A minibinder against a Mesorhizobium DUF982 protein

A methionine sat near the middle of the binding site on this DUF982 domain-containing protein from Mesorhizobium, its flexible, oily side chain offered up by a helix. Around it lay more helical surface and a stretch of loop. All the structures and binding effects described here were computed, and however reasonable they look, none was measured.

Target sequence, possibly one domain of the protein: MVSLKTAKSGIAFPGDLALLKQVFDRVCVEEGIPVGSEQGERLSVIAMELFSDGEFDEAVLYERLRLYARLQESACPPTISKS

Starting binder, 94 residues: SPIREYILKVAEDAHLKIIFDLELRRLNLYLEVYRDGEVIARFRIVFDGDGNVSLERIYYDPDVSEEEAERLLARYREFIEQVIDFFRSTRFLR

Predicted starting complex, target first:
């Protein structure tokens, strides 16, 4: 039998926030997003939105943040260097 | 809107409310305690750059004592500190 488990009551624990930060930092490193950048700021807003909506699963957080980060990159036009 | 509000359920009868101003890069945190669907205590969370965290009473039901407020802070301190750390690590705070 497949049991659909919704997040129990949506109660957040301190460990869940630590996980969110670890996933956020990992995505920033992997996608080359500098700390304090506009891209990093937008990604952190998305991270907190997911978290406040009750998403505490590491794999889901990682995939959604990674996809958003990559969409941000593809929206940037290529830069042509003159040097 | 430059104002973002996040409500985290930290217990069946307690919420941590996060109000973040994207433009000013300022974070306001509140702890709200409920009984039978009504707020019986509300605290503004006061924090500084040295990592000190305390509660400022905004509203207390007369039956909520200072000792209970201190126990609430102790119970949720780690959660509060991790919320603050998250916003600092992303350089949102001024």
């Amino acid at each position: 039998m497949v049991s659909l488990k919704t997040a129990k009551s949506g109660i957040a624990f301190p460990g869940d926030l630590a996980l969110l930060k670890q996933v956020f930092d990992r995505v920033c490193v992997e996608e080359g997003i500098p700390v304090g950048s506009e891209q990093g700021e937008r990604l952190s807003v998305i991270a907190m939105e997911l978290f406040s909506d009750g998403e505490f699963d590491e794999a889901v957080l990682y995939e959604r943040l990674r996809l958003y980060a990559r969409l941000q990159e593809s929206a940037c036009p290529p830069t042509i260097s003159k040097s | 809107s430059p104002i973002r509000e996040y409500i985290l359920k930290v217990a069946e009868d307690a919420h941590l409310k996060i109000i973040f101003d994207l433009e000013l890069r300022r974070l306001n945190l509140y702890l709200e305690v409920y009984r039978d669907g009504e707020v019986i205590a509300r605290f503004r969370i006061v924090f500084d750059g040295d990592g000190n965290v305390s509660l400022e009473r905004i509203y207390y039901d007369p039956d909520v004592s200072e000792e209970e407020a201190e126990r609430l802070l102790a119970r949720y301190r780690e959660f509060i500190e991790q919320v603050i750390d998250f916003f600092r690590s992303t350089r949102f705070l001024r």

In the starting model, the binder's first strand and its helix met over the target's Met48, which touched binder residues Tyr6, Phe86 and Phe87. The strand ran on to the target's Ile11 and Ala12, while the helix lay across its Pro14, Leu17 and Lys21. Each step made one or two swaps in the baseline, the best design up to that point.

Step 1. E12D with D85E gave a large predicted loss, and the pair was dropped. The binder's loop residue Glu12 had rested against the target's Ile11, whereas Asp85, on the binder helix, had no lasting contact. Both swaps kept the charge and changed only the reach. The shorter aspartate may have lost touch with Ile11, but the variant could not be placed reliably on the target.

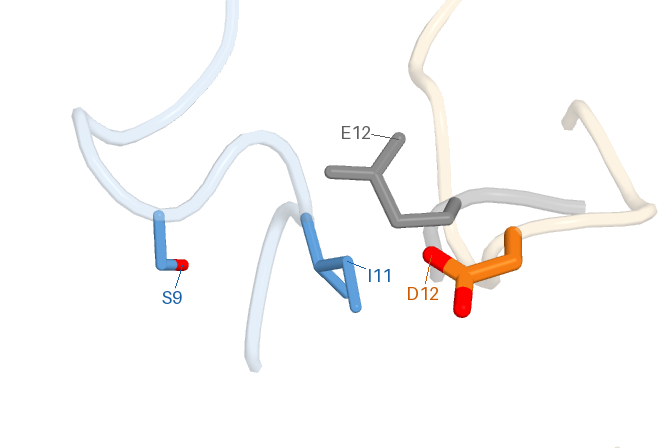
E12D beside the target's Ser9 and Ile11, with the old side chain in gray, the new one in orange and target residues in blue. Only one of the repeated predictions is pictured each time, with dashes for its possible hydrogen bonds; some don't hold up in repeat predictions, and the text doesn't count them.

Step 2. The combination of K9M and S89R scored far below the baseline and was discarded. Lys9, on the binder's first strand, had leaned on the target's Ile11 and shared a backbone hydrogen bond with its Ala12. The binder's helical Ser89 had touched the target's Lys21, so an arginine there could have brought like charges together. With two changes and no trustworthy pose, that remained a guess.

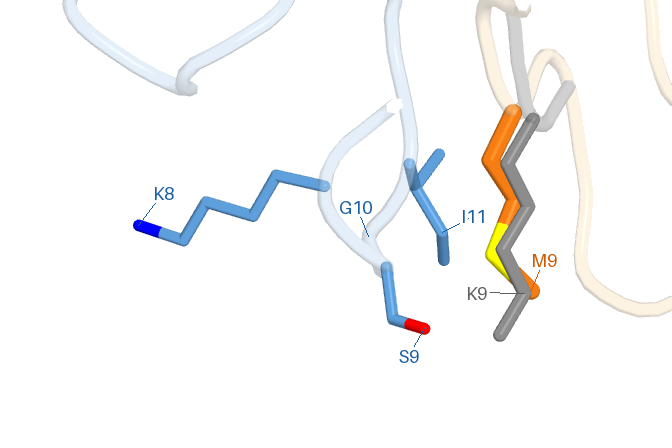
K9M with the target's Lys8, Ser9, Gly10 and Ile11.

Step 3. R25Y and Q82Y together produced a large predicted loss, leaving the baseline unchanged. Arg25, on the binder's third strand, had formed a salt bridge with the target's Glu41, which a neutral tyrosine cannot do. The binder's helical Gln82 had sat against the target's Pro14 and Leu17, where a rigid ring might have been too bulky. Either swap could have been responsible, and the modelled complex was too uncertain to say more.

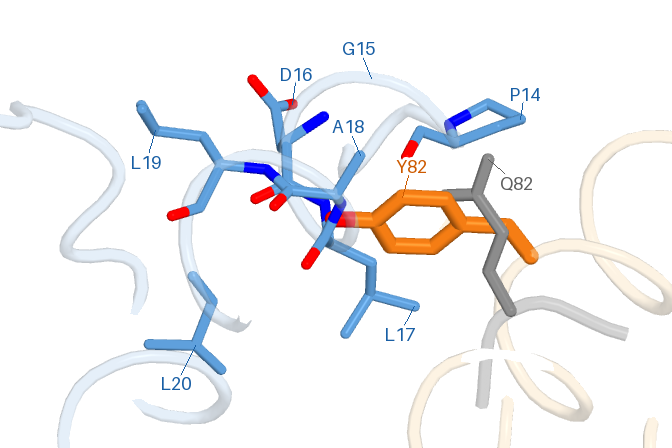
Q82Y laid onto the earlier design's pose, near the target's Pro14, Leu17 and Ala18.

Step 4. K9R with R91V brought a large predicted gain and became the baseline. The binder's Arg9 kept both of the lysine's contacts, with the target's Ile11 and Ala12 backbone. In the binder's terminal loop, Arg91 had lain on the target's Val35 and Gly36, whereas the compact valine settled against its Glu41. Elsewhere, the binder's Tyr6 gained a hydrogen bond to the backbone of target Val45, while its Ser89 and Phe92 left the target's Lys21 and Glu41, respectively. The loop may have seated better, but neither swap could be credited alone.

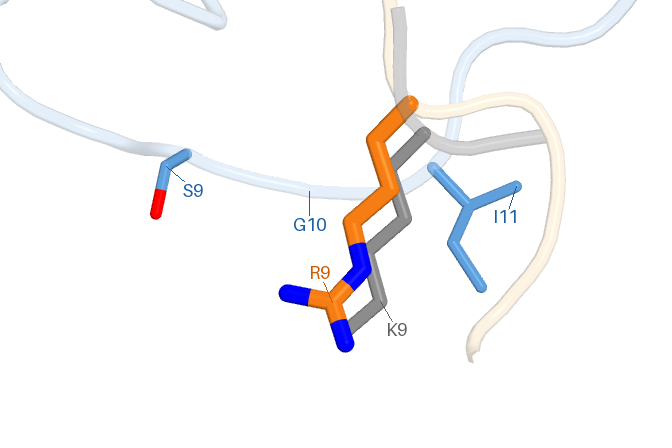
K9R next to the target's Ser9, Gly10 and Ile11.

Step 5. With Y34F and F79N, the design scored below the baseline and was set aside. Position 34, on the binder's third strand, had no regular contact with either ring in place. Phe79, on the binder helix, had covered the target's Ala12, Phe13, Pro14 and Leu17, and the small, polar asparagine reached only Pro14. Uncovering that hydrophobic patch seemed the likelier cause, though the pair did not prove it.

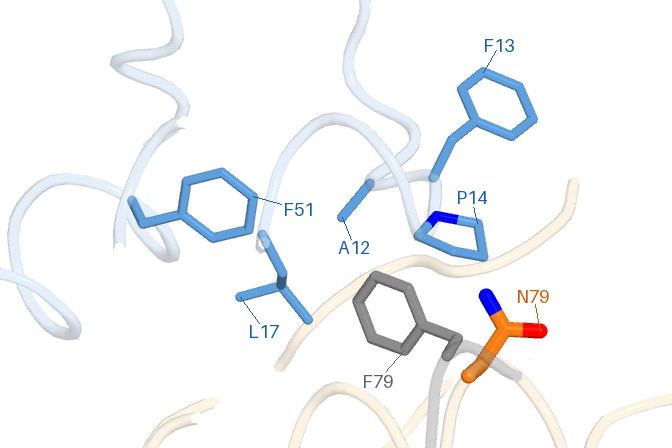
F79N facing the target's Ala12, Phe13, Pro14, Leu17 and Phe51.

Step 6. Y6H plus N28E came out as a predicted loss and was not kept. The binder's Tyr6 had lain across the target's Met48, Glu49 and Ser52. Histidine retained those contacts but lacked the hydrogen bond to the target's Val45 backbone, and the binder's Leu8 slipped off Met48. Position 28, on the binder's third strand, made no consistent contact before or after, so suspicion fell on the smaller, more polar ring.

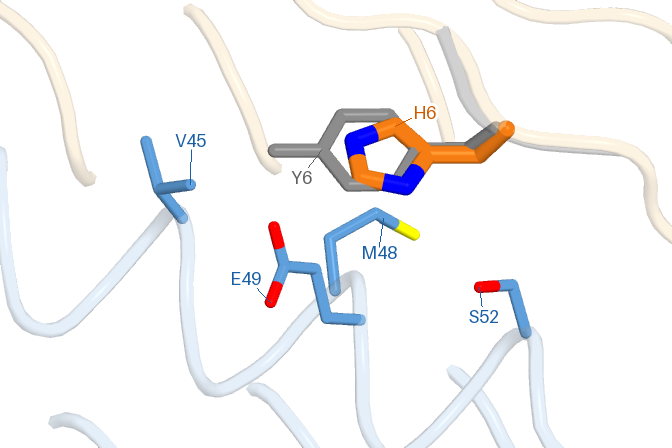
Y6H against the target's Val45, Met48, Glu49 and Ser52.

Step 7. Y6H by itself scored far below the baseline, which stayed in place. This time the binder's histidine only grazed the target's Val45 and Glu49, giving up both the hydrogen bond and the tyrosine's hold on Met48 and Ser52. The swap was therefore enough to do harm alone. The contacts did not reveal why the loss had been milder alongside N28E.

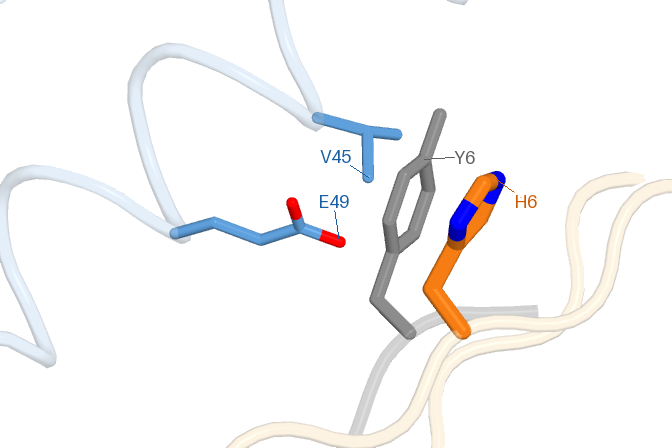
Y6H near the target's Val45 and Glu49, with the old binder laid onto the new pose.

Step 8. F86E led to a large predicted loss and was rejected. From the binder helix, Phe86 had fitted among the target's Leu20, Lys21, Ser44 and Met48. The variant had no dependable pose. Although a glutamate might in principle pair with Lys21, removing the ring and pushing a charge between leucine and methionine probably cost far more.

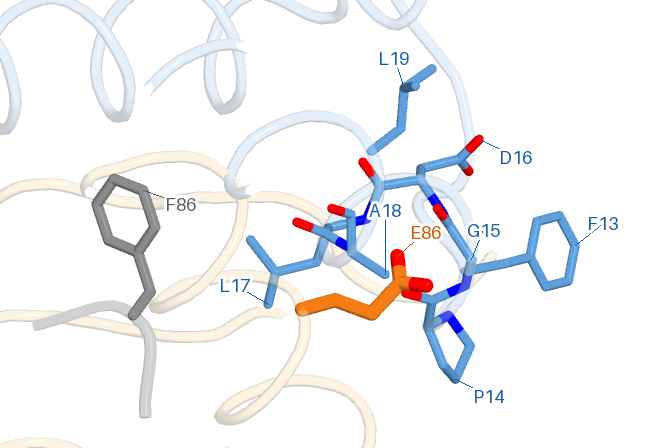
F86E laid onto the earlier design's pose, with target residues including Phe13, Pro14 and Leu17.

Step 9. V10D scored below the baseline and went no further. Val10, on the binder's first strand, had only brushed the target's Ile11 and Ala12. With aspartate that touch vanished and the pose shifted. The binder's Arg9 lost Ile11 and its backbone bond to Ala12, and its Leu8 left the target's Met48. New contacts from the binder's tail, Leu93 on target Val35 and an Arg94 salt bridge to target Glu41, did not compensate. Valine favors strands much more than aspartate does, so it may have been holding its neighbors in position.

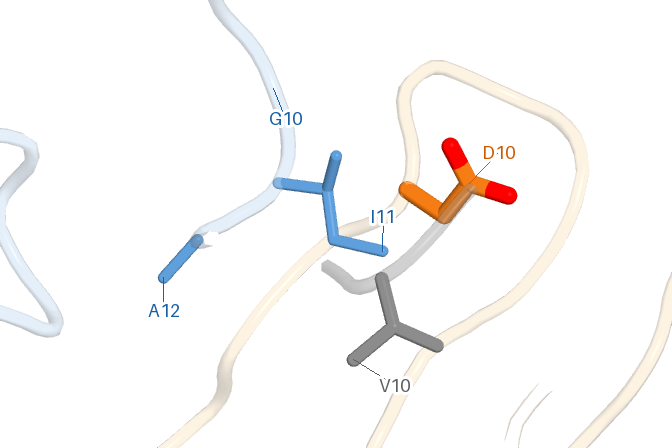
V10D alongside the target's Gly10, Ile11 and Ala12.

Step 10. For H15V the prediction was essentially unchanged, and the baseline stood. Neither side chain at this position on the binder's second strand engaged the target steadily. The binder's Leu93 picked up the target's Val35 and its Leu8 lost the target's Met48, which suggested that such small rearrangements need not matter much.

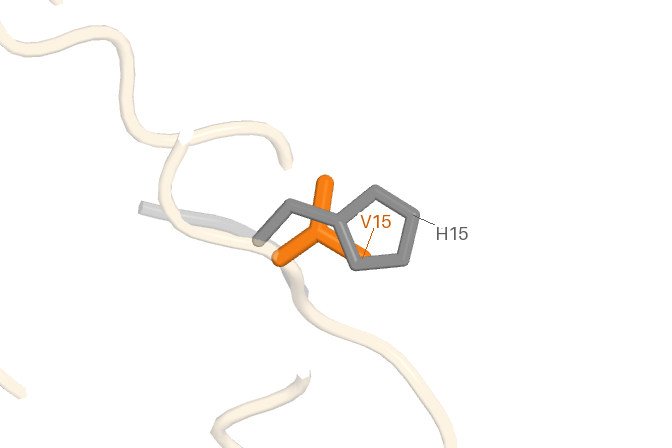
H15V, with no target residue close enough to be drawn.

Step 11. Y6F scored level with the baseline, so the tyrosine was retained. The binder's phenylalanine could not hydrogen-bond to the target's Val45 and no longer touched Ser52, but it lay on Val45, Met48 and Glu49. The hydroxyl thus appeared dispensable. What histidine had lacked was more likely the larger, less polar ring.

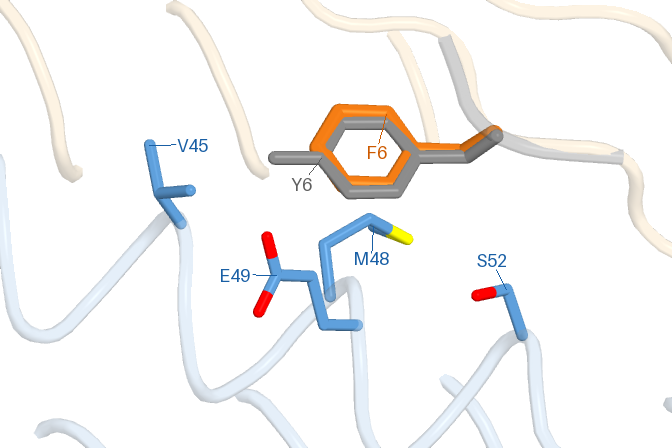
Y6F among the target's Val45, Met48, Glu49 and Ser52.

Step 12. Q82L yielded a predicted gain and was carried forward as the new baseline. The binder's leucine touched the same target residues as the glutamine had, Pro14 and Leu17, and its Thr90 gained a hydrogen bond to the target's Ser44. Proline and leucine side chains offer an amide nothing to bond with, so a helix-friendly hydrocarbon was plausibly the better match. The tyrosine tried here earlier had come with another swap and made no clean comparison.

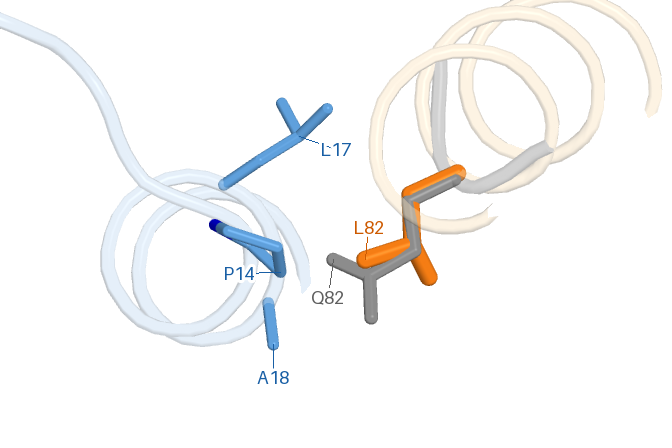
Q82L beside the target's Pro14, Leu17 and Ala18.

Step 13. F79N, now on its own, caused a large predicted loss and was abandoned. The binder's phenylalanine had again spanned the target's Ala12, Phe13, Pro14 and Leu17, and without it no convincing complex emerged. This supported the reading of step 5, that the patch favored a broad hydrophobic side chain.

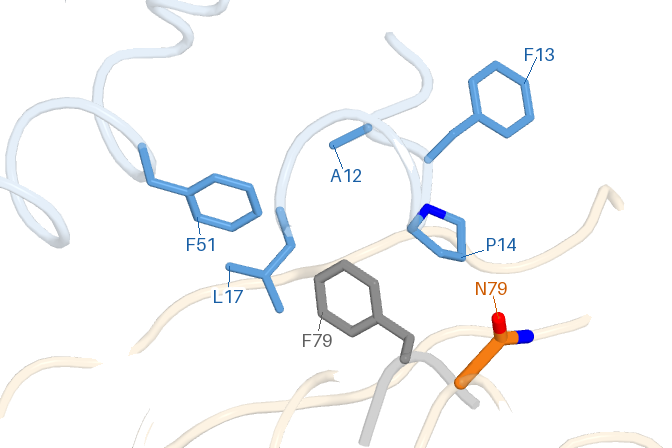
F79N opposite the target's Ala12, Phe13, Pro14, Leu17 and Phe51.

Step 14. Y6H, made in the Leu82 design, scored far below that baseline and was not adopted. Here the binder's tyrosine had lain on the target's Met48, Glu49 and Ser52 without a hydrogen bond. Histidine kept those contacts and even added a bond to Ser52. The binder's Phe86 gained the target's Phe24, while its Leu8 and Thr90 lost the target's Met48 and Lys21, respectively. These modest changes hardly explained so large a drop, though poorer hydrophobic cover of Met48 remained plausible.

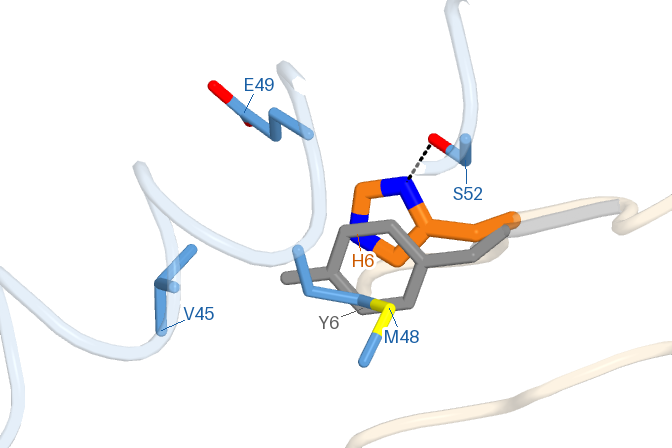
Y6H with the target's Val45, Met48, Glu49 and Ser52.

Step 15. R25K made no appreciable difference to the prediction, and arginine stayed. The binder's lysine preserved the salt bridge to the target's Glu41, so either long, positive side chain seemed to serve. The hydrogen bond from binder Thr90 to target Ser44 disappeared without evident cost, which argued against its being the main source of the gain in step 12.

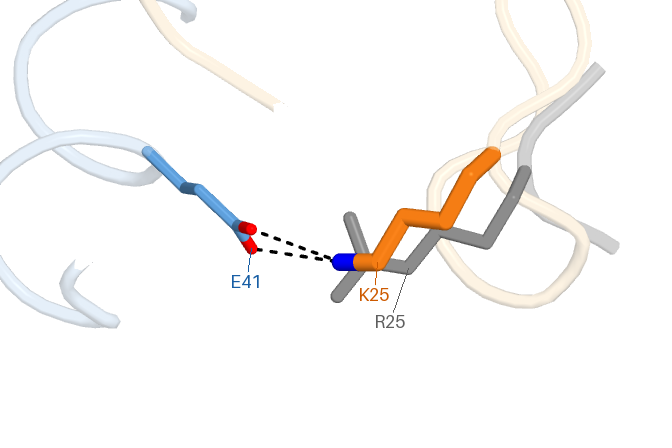
R25K and the target's Glu41.

Step 16. I7V with D85E scored on a par with the baseline and did not replace it. On the binder's first strand, isoleucine and valine alike only skimmed the target's Ser52. Binder position 85 remained without a stable contact, and the bond from binder Thr90 to target Ser44 was again absent. Tolerance of D85E here hinted that E12D had been the trouble in step 1, although the background had changed.

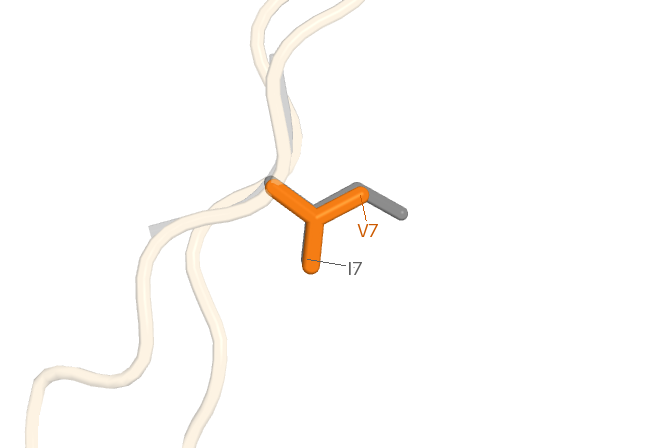
I7V, with no target residue near enough to appear.

Step 17. R4S combined with Y6H gave a predicted loss, and the baseline was kept. On the binder's first strand, Ser4 touched the target's Val45 just as Arg4 had. The binder's His6 lay on the target's Met48 and Glu49 and hydrogen-bonded to Glu49, but lost Ser52. The binder's Ile18 and Phe20 gained the target's Met48 and Val45, respectively, while its Thr90 lost the bond to target Ser44. The extra packing may have softened the loss, yet every variant carrying His6 had fallen short.

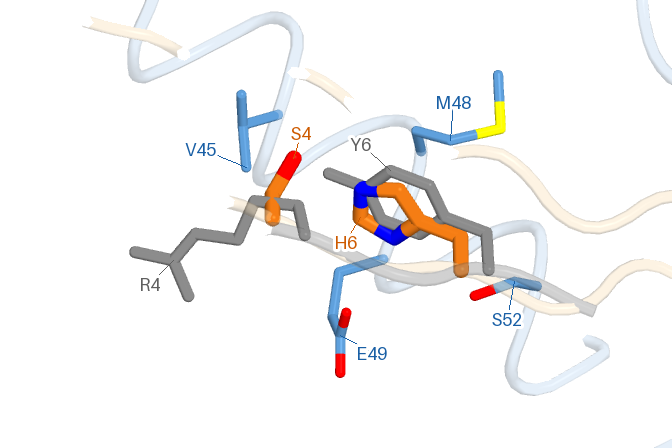
R4S and Y6H near the target's Val45, Met48, Glu49 and Ser52.

The best design overall was the one from step 12, carrying K9R, Q82L and R91V. It scored far above the start, and its interface was predicted with confidence.

Final sequence: SPIREYILRVAEDAHLKIIFDLELRRLNLYLEVYRDGEVIARFRIVFDGDGNVSLERIYYDPDVSEEEAERLLARYREFIELVIDFFRSTVFLR

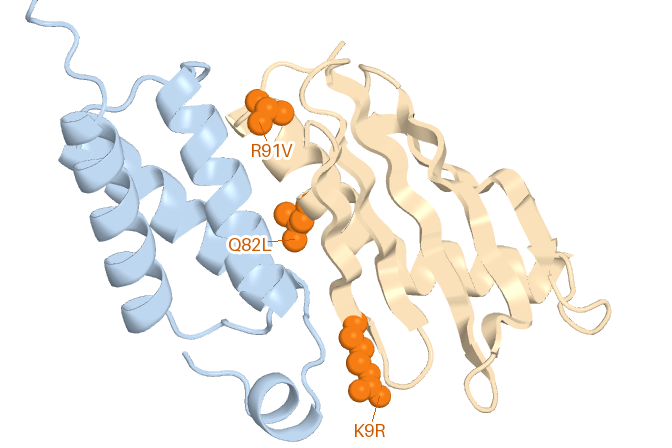
The whole final complex, with the target in pale blue, the binder in pale orange and side chains that differ from the start as orange spheres.

For this target, the predictions favored a binder built around hydrophobic cover of two neighboring patches. Over the target's Met48, they favored tyrosine or phenylalanine at binder position 6 and phenylalanine at 86, with the binder's Leu8 and Phe87 packed alongside, though those two were never varied. Over the target's Pro14 and Leu17, they favored phenylalanine at binder position 79 and leucine rather than glutamine at 82.

At the edges, the preferred models kept a backbone hydrogen bond from binder position 9 to the target's Ala12, a strand-favoring valine at binder position 10, and arginine or lysine at binder position 25 facing the target's Glu41. The binder's Arg9 and Val91 were supported only as a pair. The swaps to avoid were those that put polar or charged side chains in place of the binder's hydrophobic ones: histidine at 6, aspartate at 10, asparagine at 79 and glutamate at 86. In these predictions, a new hydrogen bond or salt bridge never made up for such a change.